Antibody recognition of a virion-associated phage protein

The target was a virion-associated phage protein, or possibly one domain of it, with this sequence: MSAASNYTEDNVINALLRGIPFPLPNKTYISLHTADPGDTGAGEVKLTDWPGYVRRAAEGDAGAIGDGWAPPNDGVSTLLKQVLYPMMNGASAVTITHFGIWDAANGGNYLCGASLYSSRTLNPGDVFVFDVASLTVRML

The starting design was an antibody Fv with these heavy-chain and light-chain variable domains: VH: QITLKESGPTLVKPTQTLTLTCTVSGFSVAKSAIHWIRQPPGKALEWLGVIDVTDPKTYNAAFMSRLTITKDNSKNQVVLTMNNMDPVDTATYYCARLGTSEDKEHYWGQGTLVTVSS VL: DIQMTQSPSSLSASVGDRVTITCKASQDVDDDLAWYQQKPGKAPKLLIYDASKRATGVPDRFSGSGYGTDFTFTISSLQPEDIATYFCQQLRSQPFTFGQGTKLEIK

Co-folded model of the target and the binder:
């Protein structure tokens, strides 16, 4: 399973080999997934299962690009801020298995993702959080 | 045996407040999200809002200044209140349980026509 | 808000014909798309959920396909009882918006 999306892979090739800059996101939005996002960002939580679900910016509401992730070391970056999701307000349990990173809160381009270290089942009323340093992004 | 039924006035004067009750049988509103949707005569359906299991509400921004959805788990009912009715609000109003990963089926009430006229 | 655009707005076809209706979303809705049939004076009836899966009791002449922004609904062999208006609805992002509808008539 690739950590980078097709969009990201193409933009890296454009930037490295073709002189076309990679468009910078304003923020990096972290999505929750119930299935492997693949190369396109599939499997994101459905609002019919979790009506209050939204993607959360790693930089926070007041932050800017660069505030959410550590400077890379050997191609690895880690989450710098706690990312808190709204209370799970669906009727049935939702099991989160993967995360994704996007350049927009809604729609946008899928950048990369990976499986969680362990899946997490959320029952109605549960709160999901990524703690500081709990997520890593690795480019190979 | 799942049913939803809308009840309330069928005629409302401009500026008055509309109150509709959705009475649910065959499942518990305490364990389900209930949506309100309307359809003006001859026009597309419009999603109004939802009240969720833990009682949070989400409203369509176009209506949120006039719209309130509440529920009573003991009566198995959900109530829609819409203030300051106008003739353009004439529509058939539906309550519904939309499909989820647990139950993919959608359940709609039969609808109630509310006419707003002077 | 995500705009849902249906085509055509109306159509007329003969019994036995293959009918195709399309729905285009202004933003990616994954497979969070439903198709409904609505007869005059009745509530909408769900035909297709998750873009391509038939609801319980729906005849297999009804089908749906698509992912992302472009969706297709098909009746493989039109029957007289299929006279109705057909709507799509996206369920990806609130408000859960509907297409404007396609009125289907039998010649």
């Amino acid at each position: 399973m690739s950590a980078a999306s097709n969009y990201t892979e193409d933009n890296v090739i454009n930037a490295l080999l073709r002189g076309i800059p990679f468009p910078l996101p304003n923020k990096t939005y972290i999505s929750l997934h119930t299935a492997d996002p693949g190369d396109t960002g599939a499997g994101e939580v459905k609002l019919t299962d979790w009506p209050g679900y939204v993607r959360r910016a790693a930089e926070g509401d007041a932050g800017a690009i660069g505030d959410g992730w550590a400077p890379p070391n050997d191609g690895v970056s880690t989450l710098l801020k706690q990312v808190l999701y709204p209370m799970m307000n669906g009727a049935s349990a939702v099991t989160i298995t993967h995360f994704g990173i996007w350049d927009a809160a809604n729609g946008g381009n899928y950048l990369c993702g990976a499986s969680l270290y362990s899946s997490r089942t959320l029952n109605p009323g549960d709160v999901f959080v990524f703690d500081v340093a709990s997520l890593t992004v690795r480019m190979l | 045996q799942i049913t939803l039924k809308e009840s309330g006035p069928t005629l409302v004067k401009p500026t008055q407040t509309l109150t509709l009750t959705c009475t649910v049988s065959g499942f518990s509103v305490a364990k389900s999200a209930i949506h309100w949707i309307r359809q003006p005569p001859g026009k597309a359906l419009e999603w109004l809002g939802v009240i969720d299991v833990t009682d949070p509400k989400t409203y369509n921004a176009a209506f949120m200044s006039r719209l309130t959805i509440t529920k009573d788990n003991s009566k198995n009912q959900v109530v829609l209140t819409m203030n300051n009715m106008d003739p353009v609000d004439t529509a058939t109003y539906y309550c519904a349980r939309l499909g989820t990963s647990e139950d993919k089926e959608h359940y709609w009430g039969q609808g109630t026509l509310v006419t707003v006229s002077s | 808000d995500i705009q849902m655009t249906q085509s055509p707005s109306s159509l007329s076809a003969s019994v036995g014909d293959r009918v195709t209706i399309t729905c285009k979303a202004s933003q990616d809705v994954d497979d969070d798309l439903a198709w409904y049939q609505q007869k005059p004076g009745k509530a909408p009836k769900l035909l297709i959920y998750d873009a391509s899966k038939r609801a319980t009791g729906v005849p297999d002449r009804f089908s749906g396909s698509g992912y992302g922004t472009d969706f297709t609904f098909t009746i493989s062999s039109l029957q007289p009882e299929d006279i109705a208006t057909y709507f799509c609805q996206q369920l990806r992002s609130q408000p859960f918006t509907f297409g404007q509808g396609t009125k289907l008539e039998i010649k």

Residues are numbered sequentially along each chain, not by an antibody convention. However plausible they seem, all structures and binding effects described here were computed, and none was measured.

The starting design sat against loops of the target. Heavy-chain Asp52 and Val53, in CDR-H2, covered target Pro51 and the stretch from Asn89 to Ala91. In CDR-H3, heavy-chain Ser101 was hydrogen-bonded to target Asp49, and heavy-chain Glu102 to target Ser92. Light-chain Asp31 and Asp32, in CDR-L1, formed salt bridges with target Lys46. From CDR-L3, light-chain Leu91 rested on target Thr48, light-chain Arg92 was hydrogen-bonded to the backbone of target Val45, and light-chain Gln94 and Phe96 lay against target Leu47. Each mutant was made from, and compared with, the best design so far, called the baseline.

Mutant 1. Light-chain Phe96Leu, in CDR-L3, left the modelled interaction about as strong as before. The phenylalanine ring had packed against target Leu47, which the smaller leucine only grazed. Close packing at this spot was apparently dispensable, at least with another hydrophobic residue in place. The starting design remained the baseline.

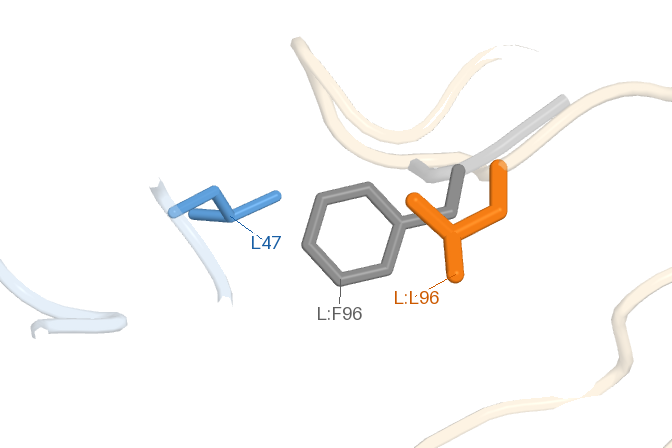
Light-chain Phe96Leu beside target Leu47, with the old side chain in gray, the new one in orange and the target in blue. These views use one predicted model apiece and draw its polar contacts as dashes; the text counts only contacts that most of the models share.

Mutant 2. Heavy-chain Asp52Gln, in CDR-H2, made little difference to predicted binding. Aspartate had lain against target Pro51 and Asn89 and formed a hydrogen bond to the latter. The longer, neutral glutamine kept only the Pro51 contact, suggesting that neither the charge nor that hydrogen bond contributed much on balance. Aspartate was retained.

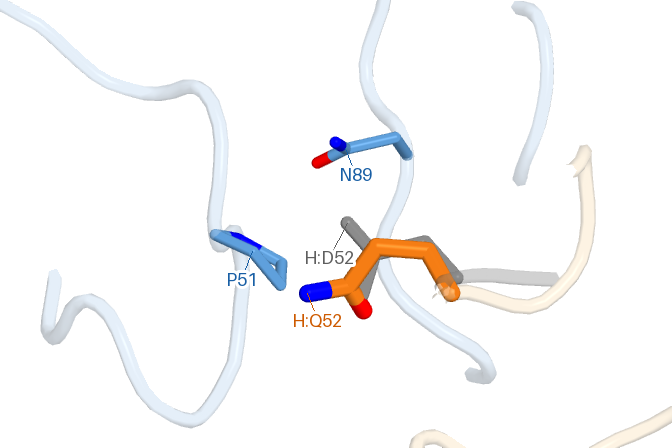
Heavy-chain Asp52Gln with target Pro51 and Asn89.

Mutant 3. With heavy-chain Pro56Tyr, in CDR-H2, the modelled interaction got stronger. Proline had made no lasting contact with the target, and tyrosine only brushed target Asn89. Nearby, heavy-chain Thr54 came to rest on target Met87, while heavy-chain Asp52 lost its packing against target Pro51. Since proline restricts the backbone, the benefit may have come from letting the loop settle differently more than from the new ring itself. This mutant became the baseline.

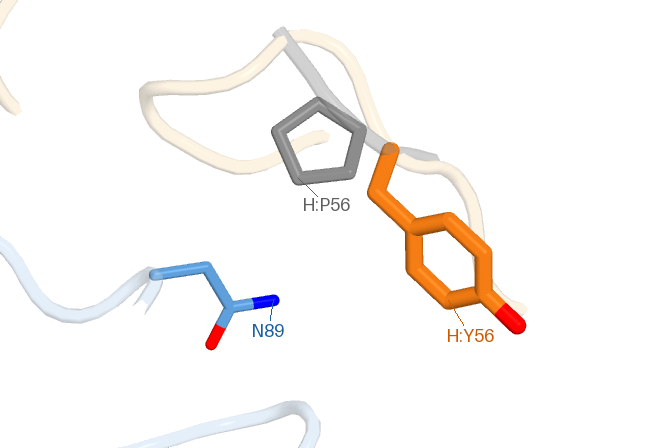
Heavy-chain Pro56Tyr with target Asn89.

Mutant 4. Light-chain Asp30Arg, in CDR-L1, was expected to bind about as well as the baseline. Aspartate had been in marginal contact with target Glu44, another acid. Arginine reached the backbone of target Thr40 with a hydrogen bond and lay against target Trp102. The cost of ordering a long, flexible side chain may have offset these new contacts. The mutation was not kept.

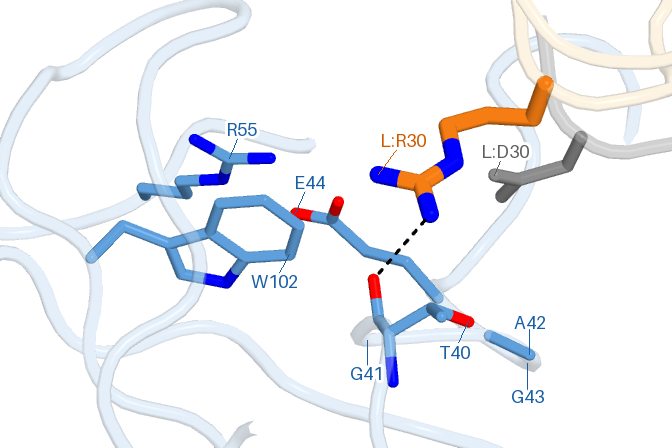
Light-chain Asp30Arg with target Thr40 through Glu44, Arg55 and Trp102.

Mutant 5. Light-chain Gln94Phe, in CDR-L3, made the modelled interaction much stronger. Glutamine had packed against target Leu47 alone, whereas phenylalanine spanned Leu47 and Pro51. Both target residues offer nonpolar surface, and an aromatic ring probably covered it better than a polar amide, which is costly to remove from water. The mutation was carried forward alongside heavy-chain Pro56Tyr.

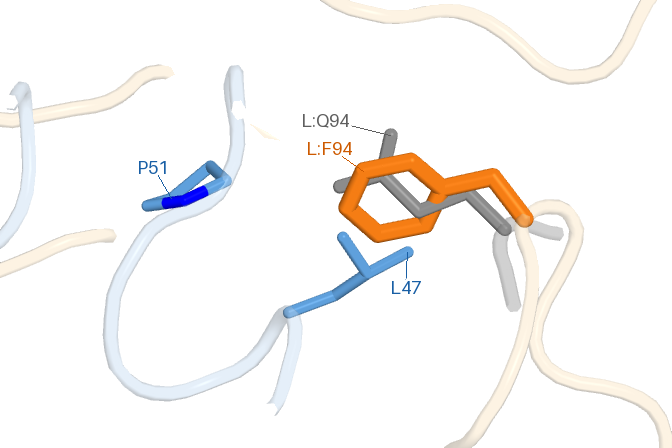
Light-chain Gln94Phe with target Leu47 and Pro51.

Mutant 6. After heavy-chain Glu102Asn, in CDR-H3, predicted binding was essentially unchanged. In the baseline, glutamate rested against target Ser92 without the hydrogen bond seen at the start. Asparagine kept the packing and made such a bond. A hydrogen bond between proteins often just replaces one to water, which could explain the lack of benefit. Glutamate stayed.

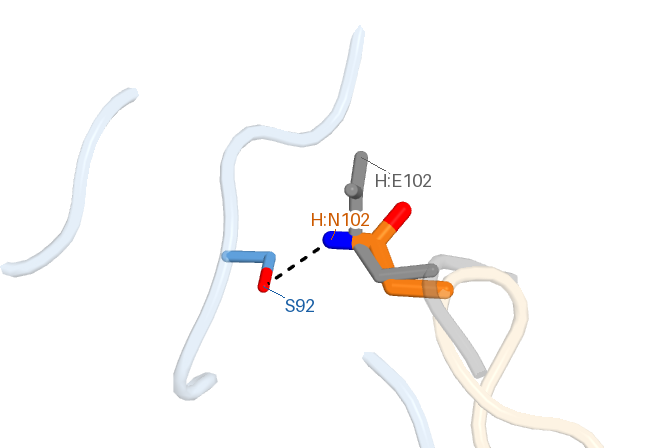
Heavy-chain Glu102Asn with target Ser92.

Mutant 7. Heavy-chain Gly99Glu, in CDR-H3, was expected to be a weaker binder. Glycine had made a backbone hydrogen bond to target Thr48; glutamate lost it and scarcely reached that residue. Glycine permits backbone shapes that other residues resist, so the loop may have been strained, or an added acid may have been unwelcome in the vicinity of target Asp49. The mutation was set aside.

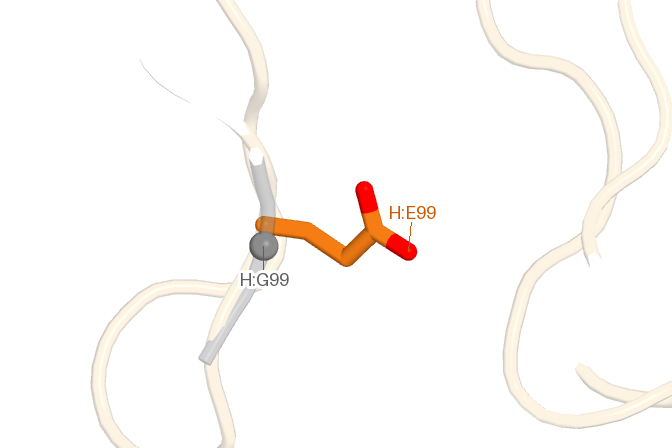
Heavy-chain Gly99Glu, with no target residue near enough to be drawn.

Mutant 8. With heavy-chain Ser101Tyr, in CDR-H3, the modelled interaction got much weaker. Serine had engaged target Asp49 through both its backbone and its hydroxyl, and tyrosine preserved only the backbone hydrogen bond. Tyrosine carries its hydroxyl at the far end of a large ring, so it probably fitted poorly where a compact residue had sat. The missing bond need not have accounted for the whole penalty. Serine was retained.

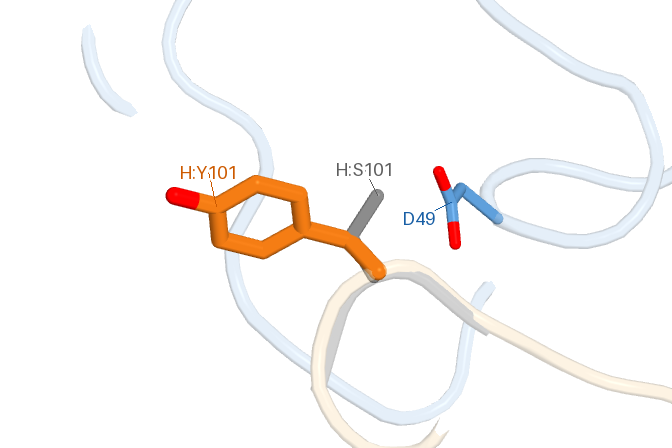
Heavy-chain Ser101Tyr with target Asp49.

Mutant 9. Light-chain Ser93Phe, in CDR-L3, weakened the modelled interaction. Serine had just touched target Leu47, and phenylalanine added only glancing contacts with target Arg55, Asn106 and Gly107. Its neighbor, light-chain Arg92, lost the hydrogen bond to the backbone of target Val45, formed a salt bridge with target Glu44 and came near the positive charge of target Arg55. The ring seemed to have displaced the arginine into a less favorable setting. The baseline stood.

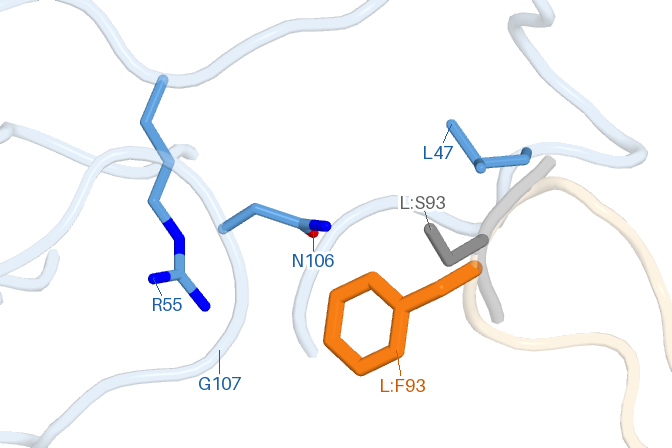
Light-chain Ser93Phe with target Leu47, Arg55, Asn106 and Gly107.

Mutant 10. Light-chain Arg92Pro, in CDR-L3, was expected to be a much weaker binder. Arginine had been hydrogen-bonded to the backbone of target Val45. The mutant could not be placed reliably on the target, so its contacts were unknown. Proline cannot donate that bond and might also have distorted the loop. It was not adopted.

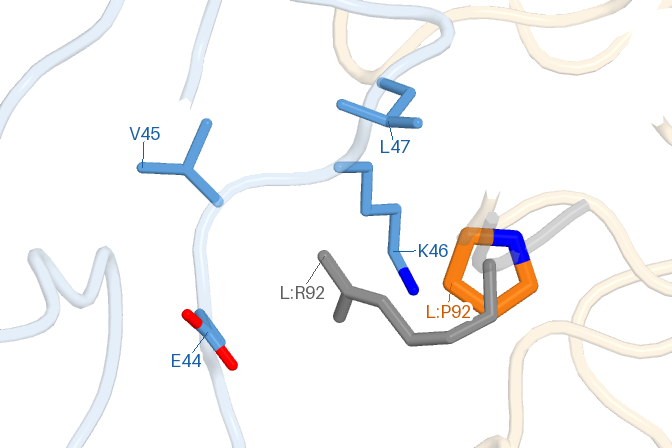
Light-chain Arg92Pro, superimposed on the baseline's pose, with target Glu44, Val45, Lys46 and Leu47.

Mutant 11. Heavy-chain Ala33Val, in CDR-H1, was expected to be a stronger binder. Alanine had made no persistent target contact, but valine reached target Pro51, and heavy-chain Val53 regained its packing against target Gly90. The backbone hydrogen bond between heavy-chain Gly99 and target Thr48 disappeared, a loss apparently outweighed by better nonpolar packing. The mutation joined heavy-chain Pro56Tyr and light-chain Gln94Phe in the baseline.

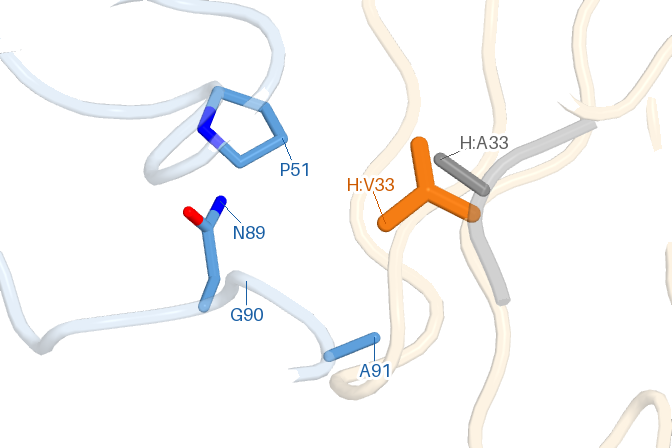
Heavy-chain Ala33Val with target Pro51, Asn89, Gly90 and Ala91.

Mutant 12. Heavy-chain Thr100Asp, in CDR-H3, had no clear effect on the strength of the modelled interaction. Threonine had lightly touched target Thr48, Asp49 and Ser92. Aspartate formed a hydrogen bond to Ser92 but brought its negative charge close to Asp49, and heavy-chain Ser101 lost its side-chain bond to that target acid. Gains and losses may have roughly cancelled. Threonine was kept.

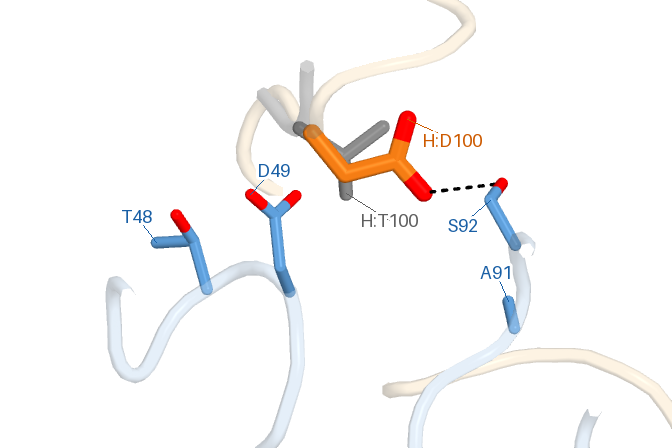
Heavy-chain Thr100Asp with target Thr48, Asp49, Ala91 and Ser92.

Mutant 13. With light-chain Arg92Gln, the modelled interaction became far weaker. The hydrogen bond to the backbone of target Val45 gave way to a faint contact with target Leu47. Glutamine can donate hydrogen bonds, so polarity alone seemed insufficient; the site probably called for the reach of arginine, its charge, or both. The baseline was unchanged.

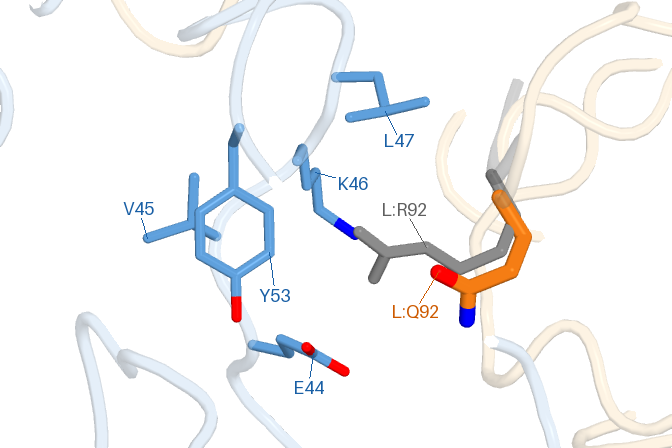
Light-chain Arg92Gln with target Glu44 through Leu47 and Tyr53.

Mutant 14. Light-chain Arg92Ile gave a design expected to bind much more weakly. Isoleucine had no side-chain donor for the backbone of target Val45 and merely skimmed target Leu47, offering little hydrophobic packing in exchange. Light-chain Asp30 no longer lay close to the like-charged target Glu44, but any relief was evidently too small to compensate. Arginine stayed.

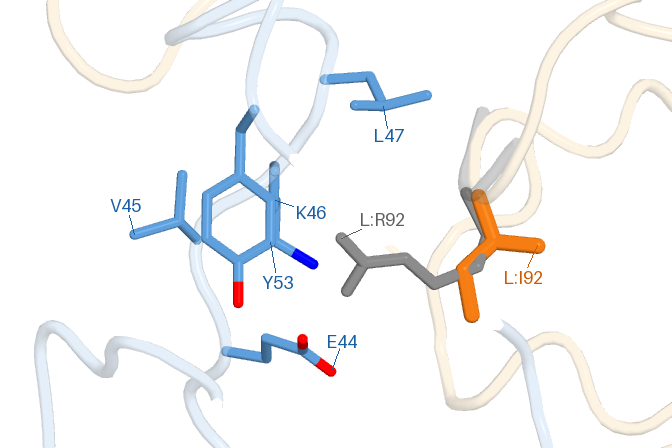
Light-chain Arg92Ile with target Glu44 through Leu47 and Tyr53.

Mutant 15. Light-chain Arg92Val greatly weakened the modelled interaction. Valine lost the bond to target Val45 and hardly met target Leu47. Heavy-chain Gly99 recovered its backbone hydrogen bond to target Thr48, and light-chain Asp30 was again clear of target Glu44, yet neither change made up the loss. Since cyclic, polar and branched replacements all fared badly, the likeliest common cause was the absence of arginine itself. The mutation was dropped.

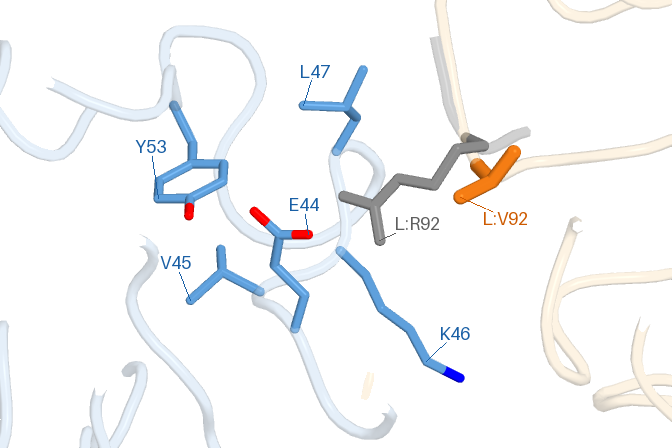
Light-chain Arg92Val with target Glu44 through Leu47 and Tyr53.

Mutant 16. Heavy-chain Thr100Leu, in CDR-H3, was expected to be a far weaker binder. The light contacts of threonine with target Thr48, Asp49 and Ser92 were replaced by a backbone hydrogen bond to Asp49. Heavy-chain Leu98 now packed against target Thr48, and light-chain Tyr67 lay on target Thr40 and bonded to the backbone of target Ala42. Meanwhile, heavy-chain Thr54 lost its packing against target Asn89, and heavy-chain Ser101 its side-chain bond to target Asp49. That bond had also been lost with the tolerated Thr100Asp, so it was unlikely to be the whole explanation. The scattered changes suggested that leucine shifted the antibody's seating unfavorably, and it was not kept.

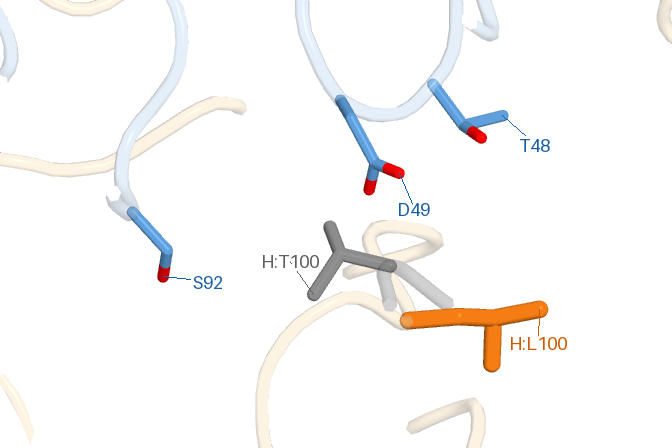
Heavy-chain Thr100Leu with target Thr48, Asp49 and Ser92.

The best design overall was mutant 11, combining heavy-chain Ala33Val and Pro56Tyr with light-chain Gln94Phe. Its interface was predicted with confidence, and it was expected to be a much stronger binder than the starting design. Its sequence was: VH: QITLKESGPTLVKPTQTLTLTCTVSGFSVAKSVIHWIRQPPGKALEWLGVIDVTDYKTYNAAFMSRLTITKDNSKNQVVLTMNNMDPVDTATYYCARLGTSEDKEHYWGQGTLVTVSS VL: DIQMTQSPSSLSASVGDRVTITCKASQDVDDDLAWYQQKPGKAPKLLIYDASKRATGVPDRFSGSGYGTDFTFTISSLQPEDIATYFCQQLRSFPFTFGQGTKLEIK

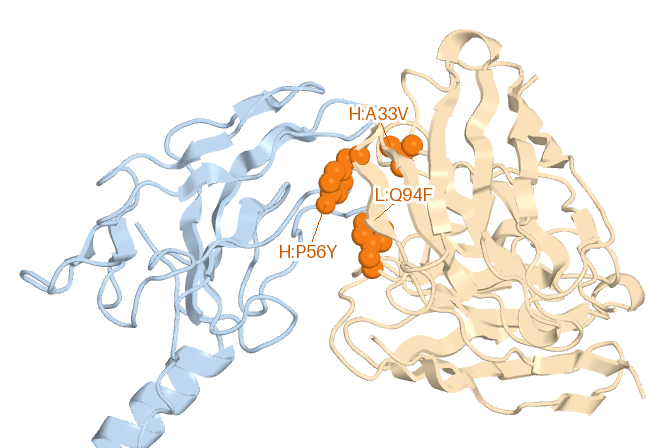
The whole final complex, with the target in pale blue, the binder in pale orange and the side chains that differ from the start as orange spheres.

Against this target, the predictions favored nonpolar cover for target Leu47 and Pro51. Phenylalanine at light-chain position 94 gave the largest gain, and valine at heavy-chain position 33 added packing on the same proline. They also favored tyrosine over proline at heavy-chain position 56, possibly through the shape of CDR-H2, whose residues 52 to 54 finally lay along target Asn89 to Ala91.

Among the polar contacts, the predictions strongly favored arginine at light-chain position 92, bonded to the backbone of target Val45. In CDR-H3, facing target Thr48 and Asp49, they favored small residues: glycine at heavy-chain position 99, a polar threonine or aspartate at 100, and serine at 101. Light-chain Asp31, Asp32 and Asp50 formed salt bridges with target Lys46 in the final model, although no mutant tested their worth.

The changes to avoid, by these predictions, were replacing light-chain Arg92, putting a large ring beside it at position 93, and introducing long or bulky side chains at heavy-chain positions 99 to 101. Light-chain positions 30 and 96 and heavy-chain positions 52 and 102 each tolerated the one alternative tried. Extra hydrogen bonds did not by themselves strengthen predicted binding; the favored designs covered the target's hydrophobic patch while keeping their hold on target Val45 and Asp49.